The target, hemerythrin from Pseudomonadota: MNIYEALRESHDEQRKLCAELLASEPNAQLRKQMFKSLKVELEAHAAAEERFLYCPIMMEDAGLSISRHALSEHHEMEEMMEELTTNDPTVQGWLTRAKALCDKVNHHLDEEEKAFFQLSGKLLSDKQKNSLATDYLADFKRMKIKYSN

The starting design, a 74-residue minibinder: MIDKALKDIRKVLDKHPELKKAKKVFDEMEKSYKKSGKLSKQNLEKLYLVFLALKDYDLAGKVIKVFKGKVLKQ

Predicted starting complex, target first:
């Protein structure tokens, strides 16, 4: 398994969790549970991805601009998640903000799979792609435990 | 101020063995600074972004502030 196959597993889970969160609209308890699951997946994925894909790529001059953009998008999603975390899911406008987060997630994932993966694939050897997958998966599992508290 | 910042950067990078390329970028940056008193803009930004990825926002801001005016013009 290479780093891109490993990342796509989490991307697919994030898309699924976004769809499930938005489908939970009439049920505040399910909404809360789905948001917690999405937040854990997003935060663990972003932390491991930044360490084991973005960091090595941004050390290359060719990868610096696209990595800066990707980190900025992760930071924006972080702020959106914090706003949702501090508000009760029954508060008016909460679901509108949850939809905005999910739209941002889907846009980020699509852009990353189209552009970041293609560019970074030119900068990494096959051996690096495989070793980064091992490192990413280990860190992702650790971070999921940390954020599930 | 600059000597302390260089020490602080090295200390954080040493805690992260996965950041070998960032340590090499820092080594080059430190060598350039000691030789000419100037830094590459790209290397400074690379280190700034690494500290953002590590969630070390105090050090990220310090990197930019302390080396302001020390960047090589291109």
């Amino acid at each position: 398994m290479n780093i891109y196959e490993a990342l796509r597993e989490s991307h697919d889970e994030q898309r699924k969790l976004c769809a499930e969160l938005l489908a939970s609209e009439p049920n505040a308890q399910l909404r809360k549970q789905m948001f917690k699951s999405l937040k854990v997946e997003l935060e663990a994925h972003a932390a491991a991805e930044e360490r084991f894909l973005y960091c090595p790529i941004m050390m290359e001059d060719a990868g610096l601009s696209i990595s800066r953009h990707a980190l900025s998008e992760h930071h924006e999603m972080e702020e959106m998640m914090e706003e949702l975390t501090t508000n009760d899911p029954t508060v008016q406008g909460w679901l509108t903000r949850a939809k905005a987060l999910c739209d941002k997630v889907n846009h980020h994932l699509d852009e990353e799979e189209k552009a970041f993966f293609q560019l970074s694939g030119k900068l990494l050897s096959d051996k690096q792609k495989n070793s980064l997958a091992t490192d990413y998966l280990a860190d992702f599992k650790r971070m999921k435990i940390k954020y599930s508290n | 101020m600059i000597d302390k910042a260089l020490k602080d950067i090295r200390k954080v990078l040493d805690k992260h063995p996965e950041l070998k390329k960032a340590k090499k970028v820092f080594d080059e940056m430190e060598k350039s600074y000691k030789k000419s008193g100037k830094l590459s803009k790209q290397n400074l930004e690379k280190l700034y972004l690494v500290f953002l990825a590590l969630k070390d926002y105090d050090l990220a801001g310090k990197v930019i502030k302390v080396f302001k005016g020390k960047v090589l013009k291109q």

The target site is mostly helical, with nonpolar F52, C55, M58, M59, L64 and L71 alongside acidic E50, E60, D61 and E78 and basic R51 and R68. Every swap is made in the binder, and each variant is compared with the reference, the best design so far. All structures are modeled, and the binding effects estimated from them have not been tested experimentally.

## Variant 1

Problem: What follows from swapping K to R at position 21 in helix 2 and E to A at 45 in helix 3?

Solution: The pair is predicted to impair binding. Binder K21 and E45 originally form salt bridges with target E60 and R68, respectively. Arginine preserves a charge while alanine removes one, a plausible cost, but the variant cannot be placed reliably.

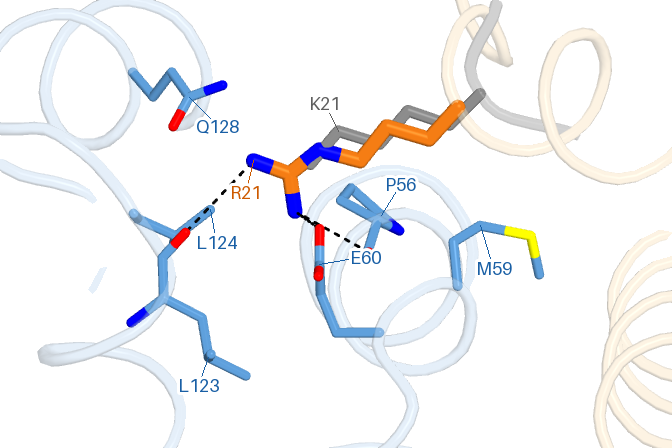
K to R at position 21 near target M59 and E60, with the old side chain gray, the new orange and target residues blue. Throughout, dashed lines are the polar contacts of just the one model drawn; only those that persist from model to model count as bonds in the text.

## Variant 2

Problem: How about A to S at position 53 in helix 3, with K to M at 55 in the following loop?

Solution: Predicted binding is far worse, and the docking is uncertain. Methionine cannot keep binder K55's salt bridges to target E50 and E78, while serine may fit poorly beside nonpolar target C55 and L71.

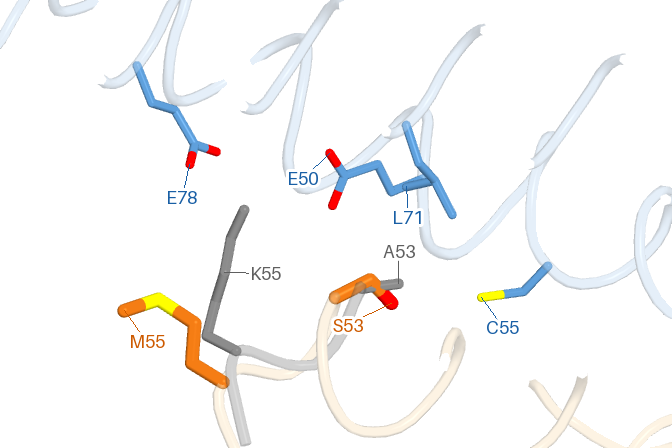
A to S at position 53 and K to M at 55, near target E50, C55, L71 and E78.

## Variant 3

Problem: What happens with A to G at position 22, K to L at 46, L to I at 49 and V to Y at 50?

Solution: The calculation strongly disfavors them and finds no dependable arrangement. In the reference, binder K46 hydrogen-bonds to the backbone of target M59 and pairs with target D61. Leucine's side chain can do neither, though the other swaps may also contribute.

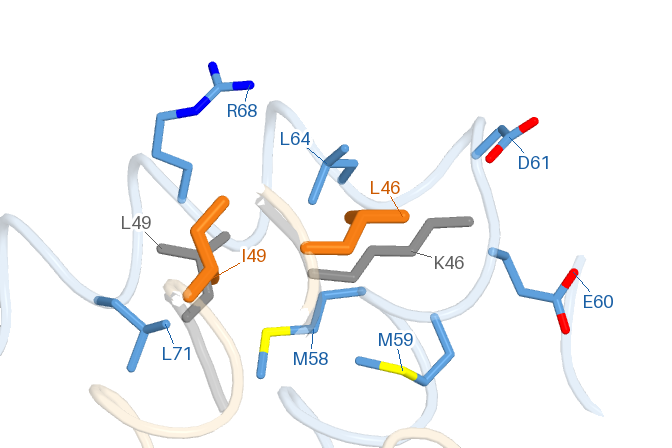
K to L at position 46 and L to I at 49, overlaid on the reference pose near target M58, M59, D61 and L71.

## Variant 4

Problem: What do I to V at position 2 in helix 1 and Q to N at 42 in helix 3 do?

Solution: They are predicted to improve binding, and both enter the reference. Binder position 2 still makes no lasting target contact, and the shorter amide at 42 still rests against target L64. The contacts do not explain the gain.

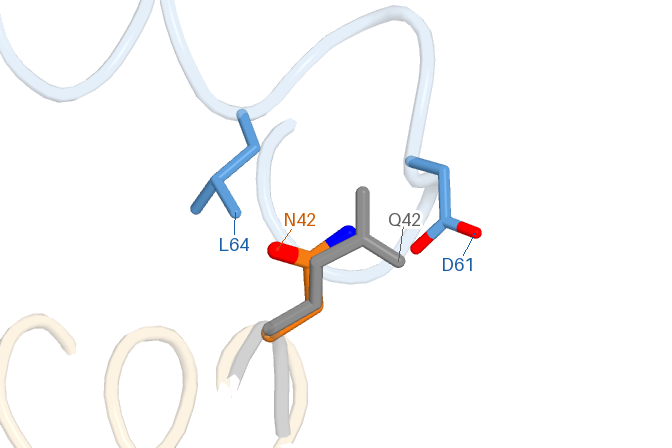
Q to N at position 42, beside target D61 and L64.

## Variant 5

Problem: How do E to V at position 18, L to K at 19, E to F at 45 and V to Q at 50 fare?

Solution: This is a far poorer predicted binder, with no trustworthy placement. It removes the acids that pair with target R51 and R68, and makes polar the side chains covering target C55, M58 and M59. Either could be costly.

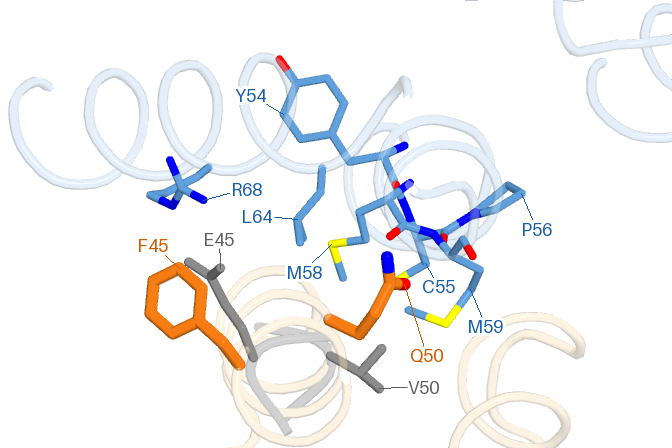
E to F at position 45 and V to Q at 50, overlaid on the reference pose near target M58, M59, L64 and R68.

## Variant 6

Problem: What about V to N at position 50 alone?

Solution: It is predicted to diminish binding sharply. Binder V50 lies against target M58 and M59, which probably offer an amide little in return for shedding water. No reliable complex emerges to check this.

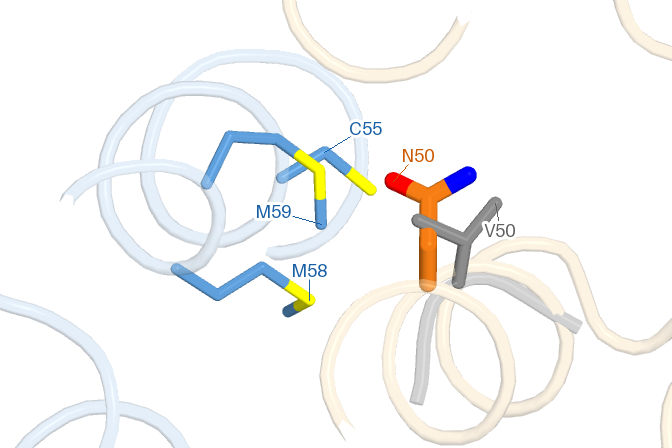
V to N at position 50, beside target C55, M58 and M59.

## Variant 7

Problem: Where do V to I at position 2, L to F at 44, E to R at 45 and L to M at 49 lead?

Solution: The variant is predicted to bind much worse. Its placement is unresolved, but arginine replaces the partner of target R68, so repulsion is one possible cause.

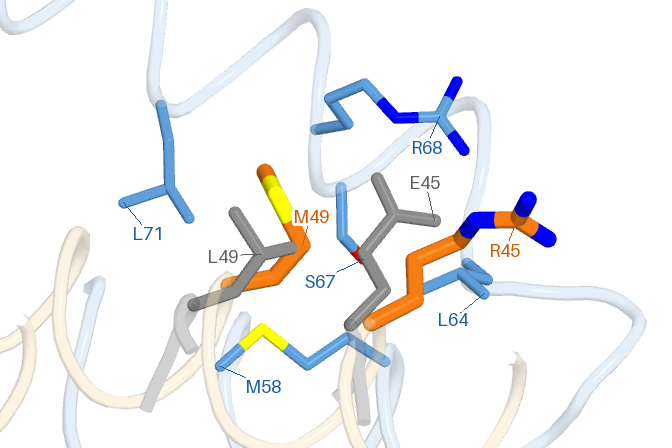
E to R at position 45 and L to M at 49, overlaid on the reference pose near target M58, L64, R68 and L71.

## Variant 8

Problem: What comes of H to Y at position 16, N to S at 42, E to K at 45 and L to I at 54?

Solution: Together they are predicted to impair binding greatly. Binder K45 still meets target L64 but puts a positive charge near target R68, probably turning attraction into repulsion. Binder S42 only grazes target L64, another possible loss.

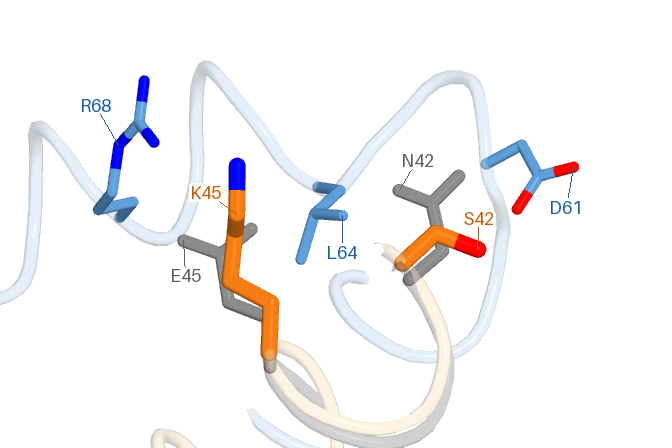
N to S at position 42 and E to K at 45, near target D61, L64 and R68.

## Variant 9

Problem: How do N to Q at position 42 and L to M at 49 compare with the reference?

Solution: The calculation disfavors them. Binder M49 keeps leucine's contacts with target M58, R68 and L71 and adds target L64 and S67, while binder Q42 stays against target L64. Broader contact need not mean better fit, though neither swap is isolated here.

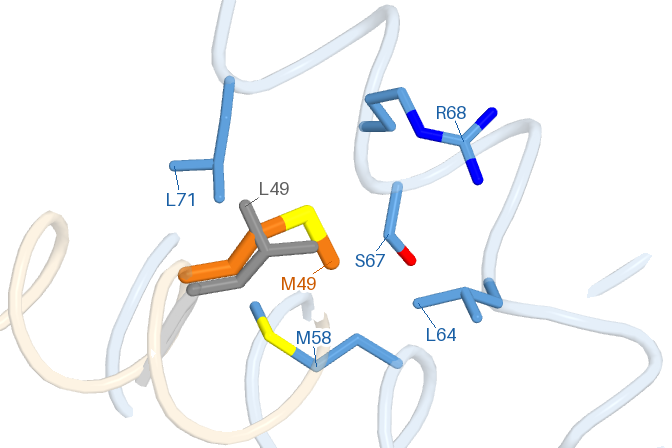
L to M at position 49, among target M58, L64, S67, R68 and L71.

## Variant 10

Problem: And N to Y at position 42, E to R at 45, L to F at 49 and L to Q at 54?

Solution: A much poorer predicted binder results, without a credible docking. The charge facing target R68 is again reversed, and the aromatic rings may crowd target L64 and M58.

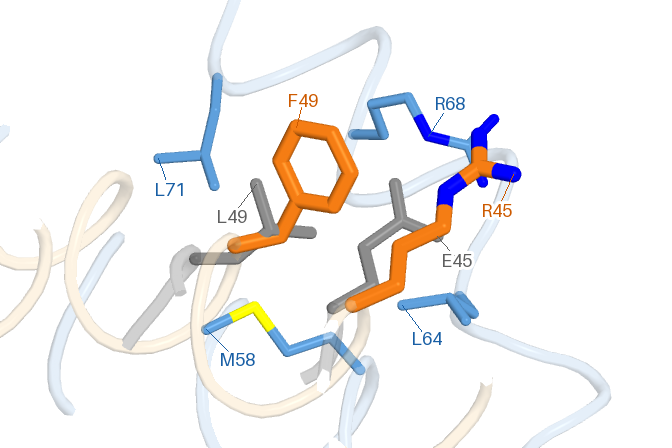
E to R at position 45 and L to F at 49, overlaid on the reference pose near target M58, L64, R68 and L71.

## Variant 11

Problem: What does N to K at position 42 do by itself?

Solution: It is predicted to diminish binding. Lysine keeps the contact with target L64 and adds a salt bridge to target D61, so the contacts leave this result unexplained.

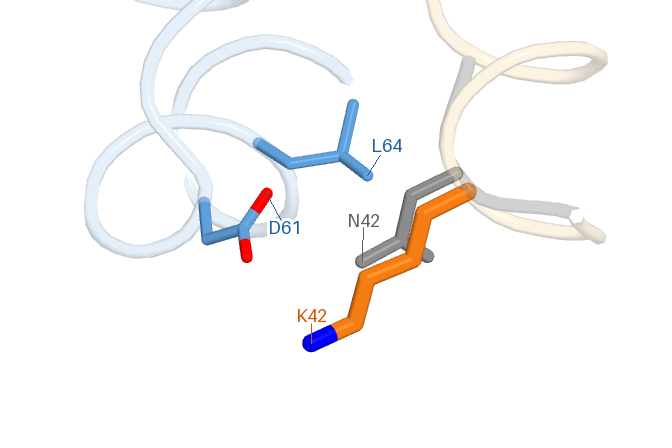
N to K at position 42, beside target D61 and L64.

## Variant 12

Problem: What does A to I at position 53 do by itself?

Solution: It is predicted to boost binding and joins the reference. Alanine only brushes target E50, C55 and L71, whereas isoleucine nestles against these and target M58. Binder A22 also settles onto target M59. Filling this largely nonpolar space apparently outweighs two losses: binder V50's contact with target M59 and binder K55's bridge to target E50.

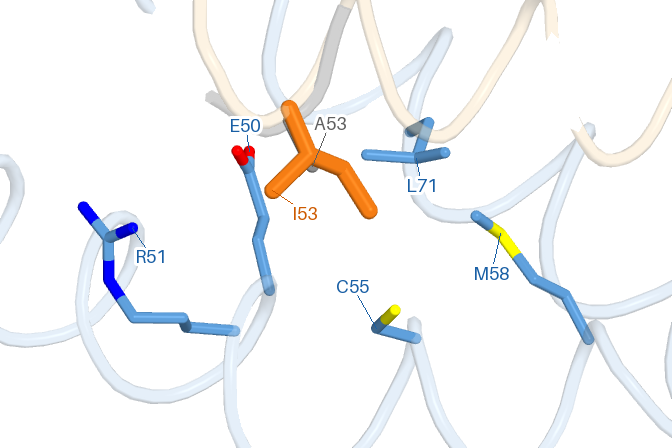
A to I at position 53, among target E50, C55, M58 and L71.

## Variant 13

Problem: What follows from D to K at position 3, K to S at 21, E to R at 45 and K to E at 55?

Solution: The set is heavily disfavored by the calculation. Binder positions 21, 45 and 55 lose their respective salt bridges to target E60, R68 and E78, suggesting that charge matching matters collectively.

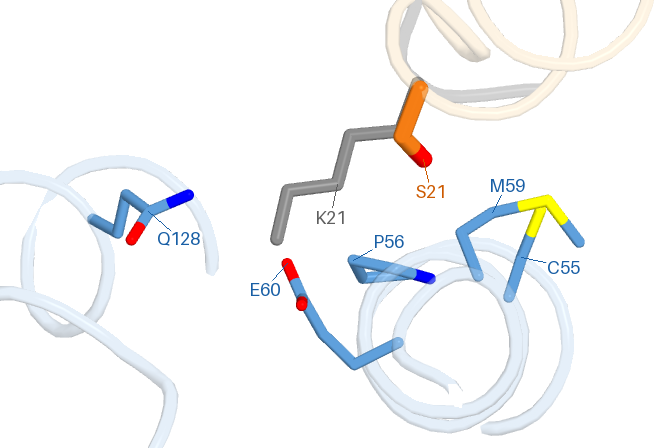
K to S at position 21, near target P56, M59 and E60.

## Variant 14

Problem: How about E to L at position 18, K to L at 46, L to E at 49 and K to T at 55?

Solution: Binding is predicted to be far worse, with no well-defined complex. The partners of target R51, D61 and E78 disappear, and an acid replaces the leucine against target M58 and L71. Both charge pairing and packing probably suffer.

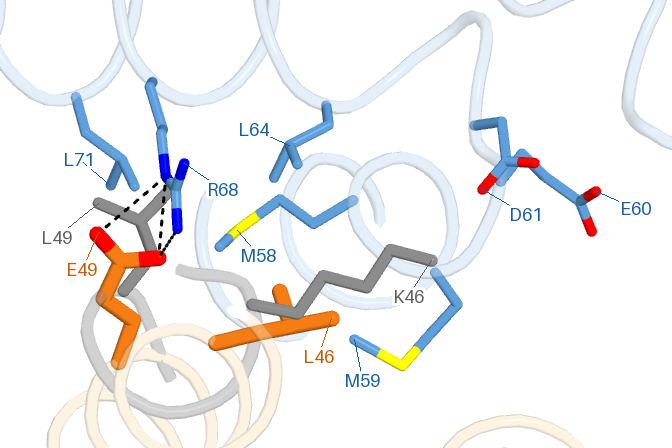
K to L at position 46 and L to E at 49, near target M58, M59, D61 and L71.

## Variant 15

Problem: What happens with K to S at position 21, N to K at 42, I to A at 53 and Y to L at 57?

Solution: They are predicted to impair binding severely. The bridge to target E60 and the close packing at binder position 53 are lost. Binder V50 and K55 regain target M59 and E50, respectively, apparently too little to compensate.

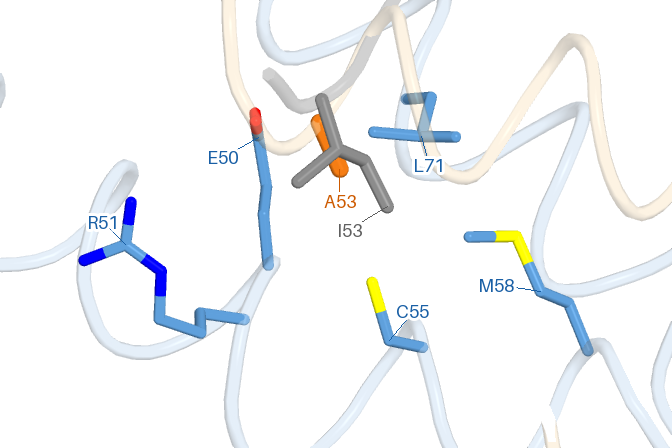
I to A at position 53, among target E50, C55, M58 and L71.

## Variant 16

Problem: How do L to F at position 6, L to I at 39, L to M at 47 and K to R at 55 fare?

Solution: The calculation favors them, and all are kept. Binder R55 bridges both target E50 and E78, where lysine reaches only the latter, perhaps thanks to arginine's broader charged group. Binder K46 also gains contact with target M58. The other swapped residues make no persistent target contact but could act through the fold, so no single swap earns the credit.

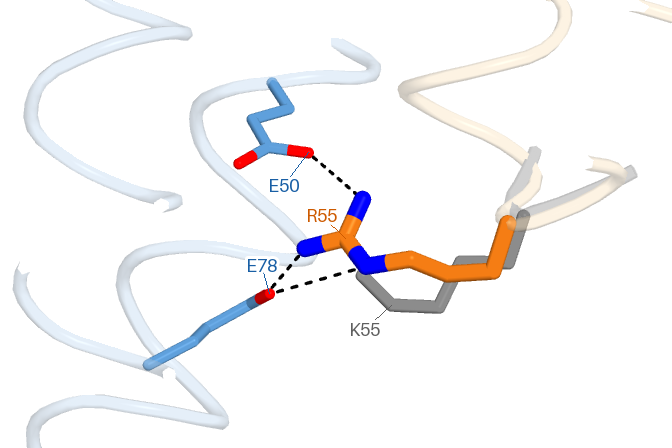
K to R at position 55, beside target E50 and E78.

## What this target wants

The best design overall, predicted to bind far better than the start and with a confidently modeled interface: MVDKAFKDIRKVLDKHPELKKAKKVFDEMEKSYKKSGKISKNNLEKMYLVFLILRDYDLAGKVIKVFKGKVLKQ

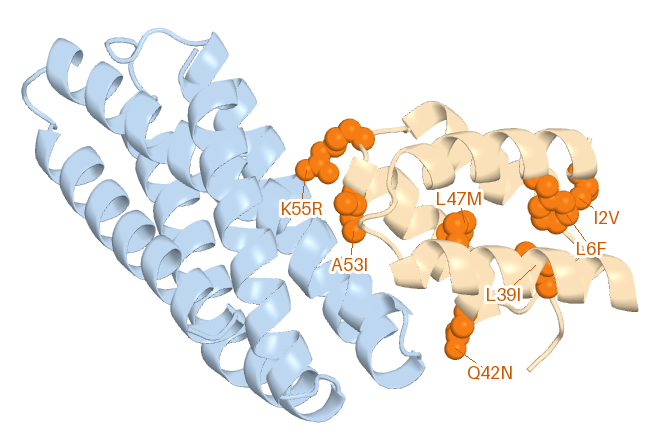
The final complex, with the target pale blue, the binder pale orange and side chains that differ from the start as orange spheres.

The binder carries forward V2, F6, I39, N42, M47, I53 and R55. The predictions favor a nonpolar center: binder L49, V50 and I53 around target M58, with binder L19 on target C55 and binder V25 on target M59. Single swaps support isoleucine over alanine at 53, valine over asparagine at 50 and, beside target L64, asparagine over lysine at 42.

Around that center they favor complementary charges, although this evidence comes from combined swaps. Binder E18, K21, E45 and K46 pair with target R51, E60, R68 and D61, respectively, and binder R55 spans target E50 and E78. The calculations argue against making the center polar, removing these charge partners or placing a positive side chain opposite target R68.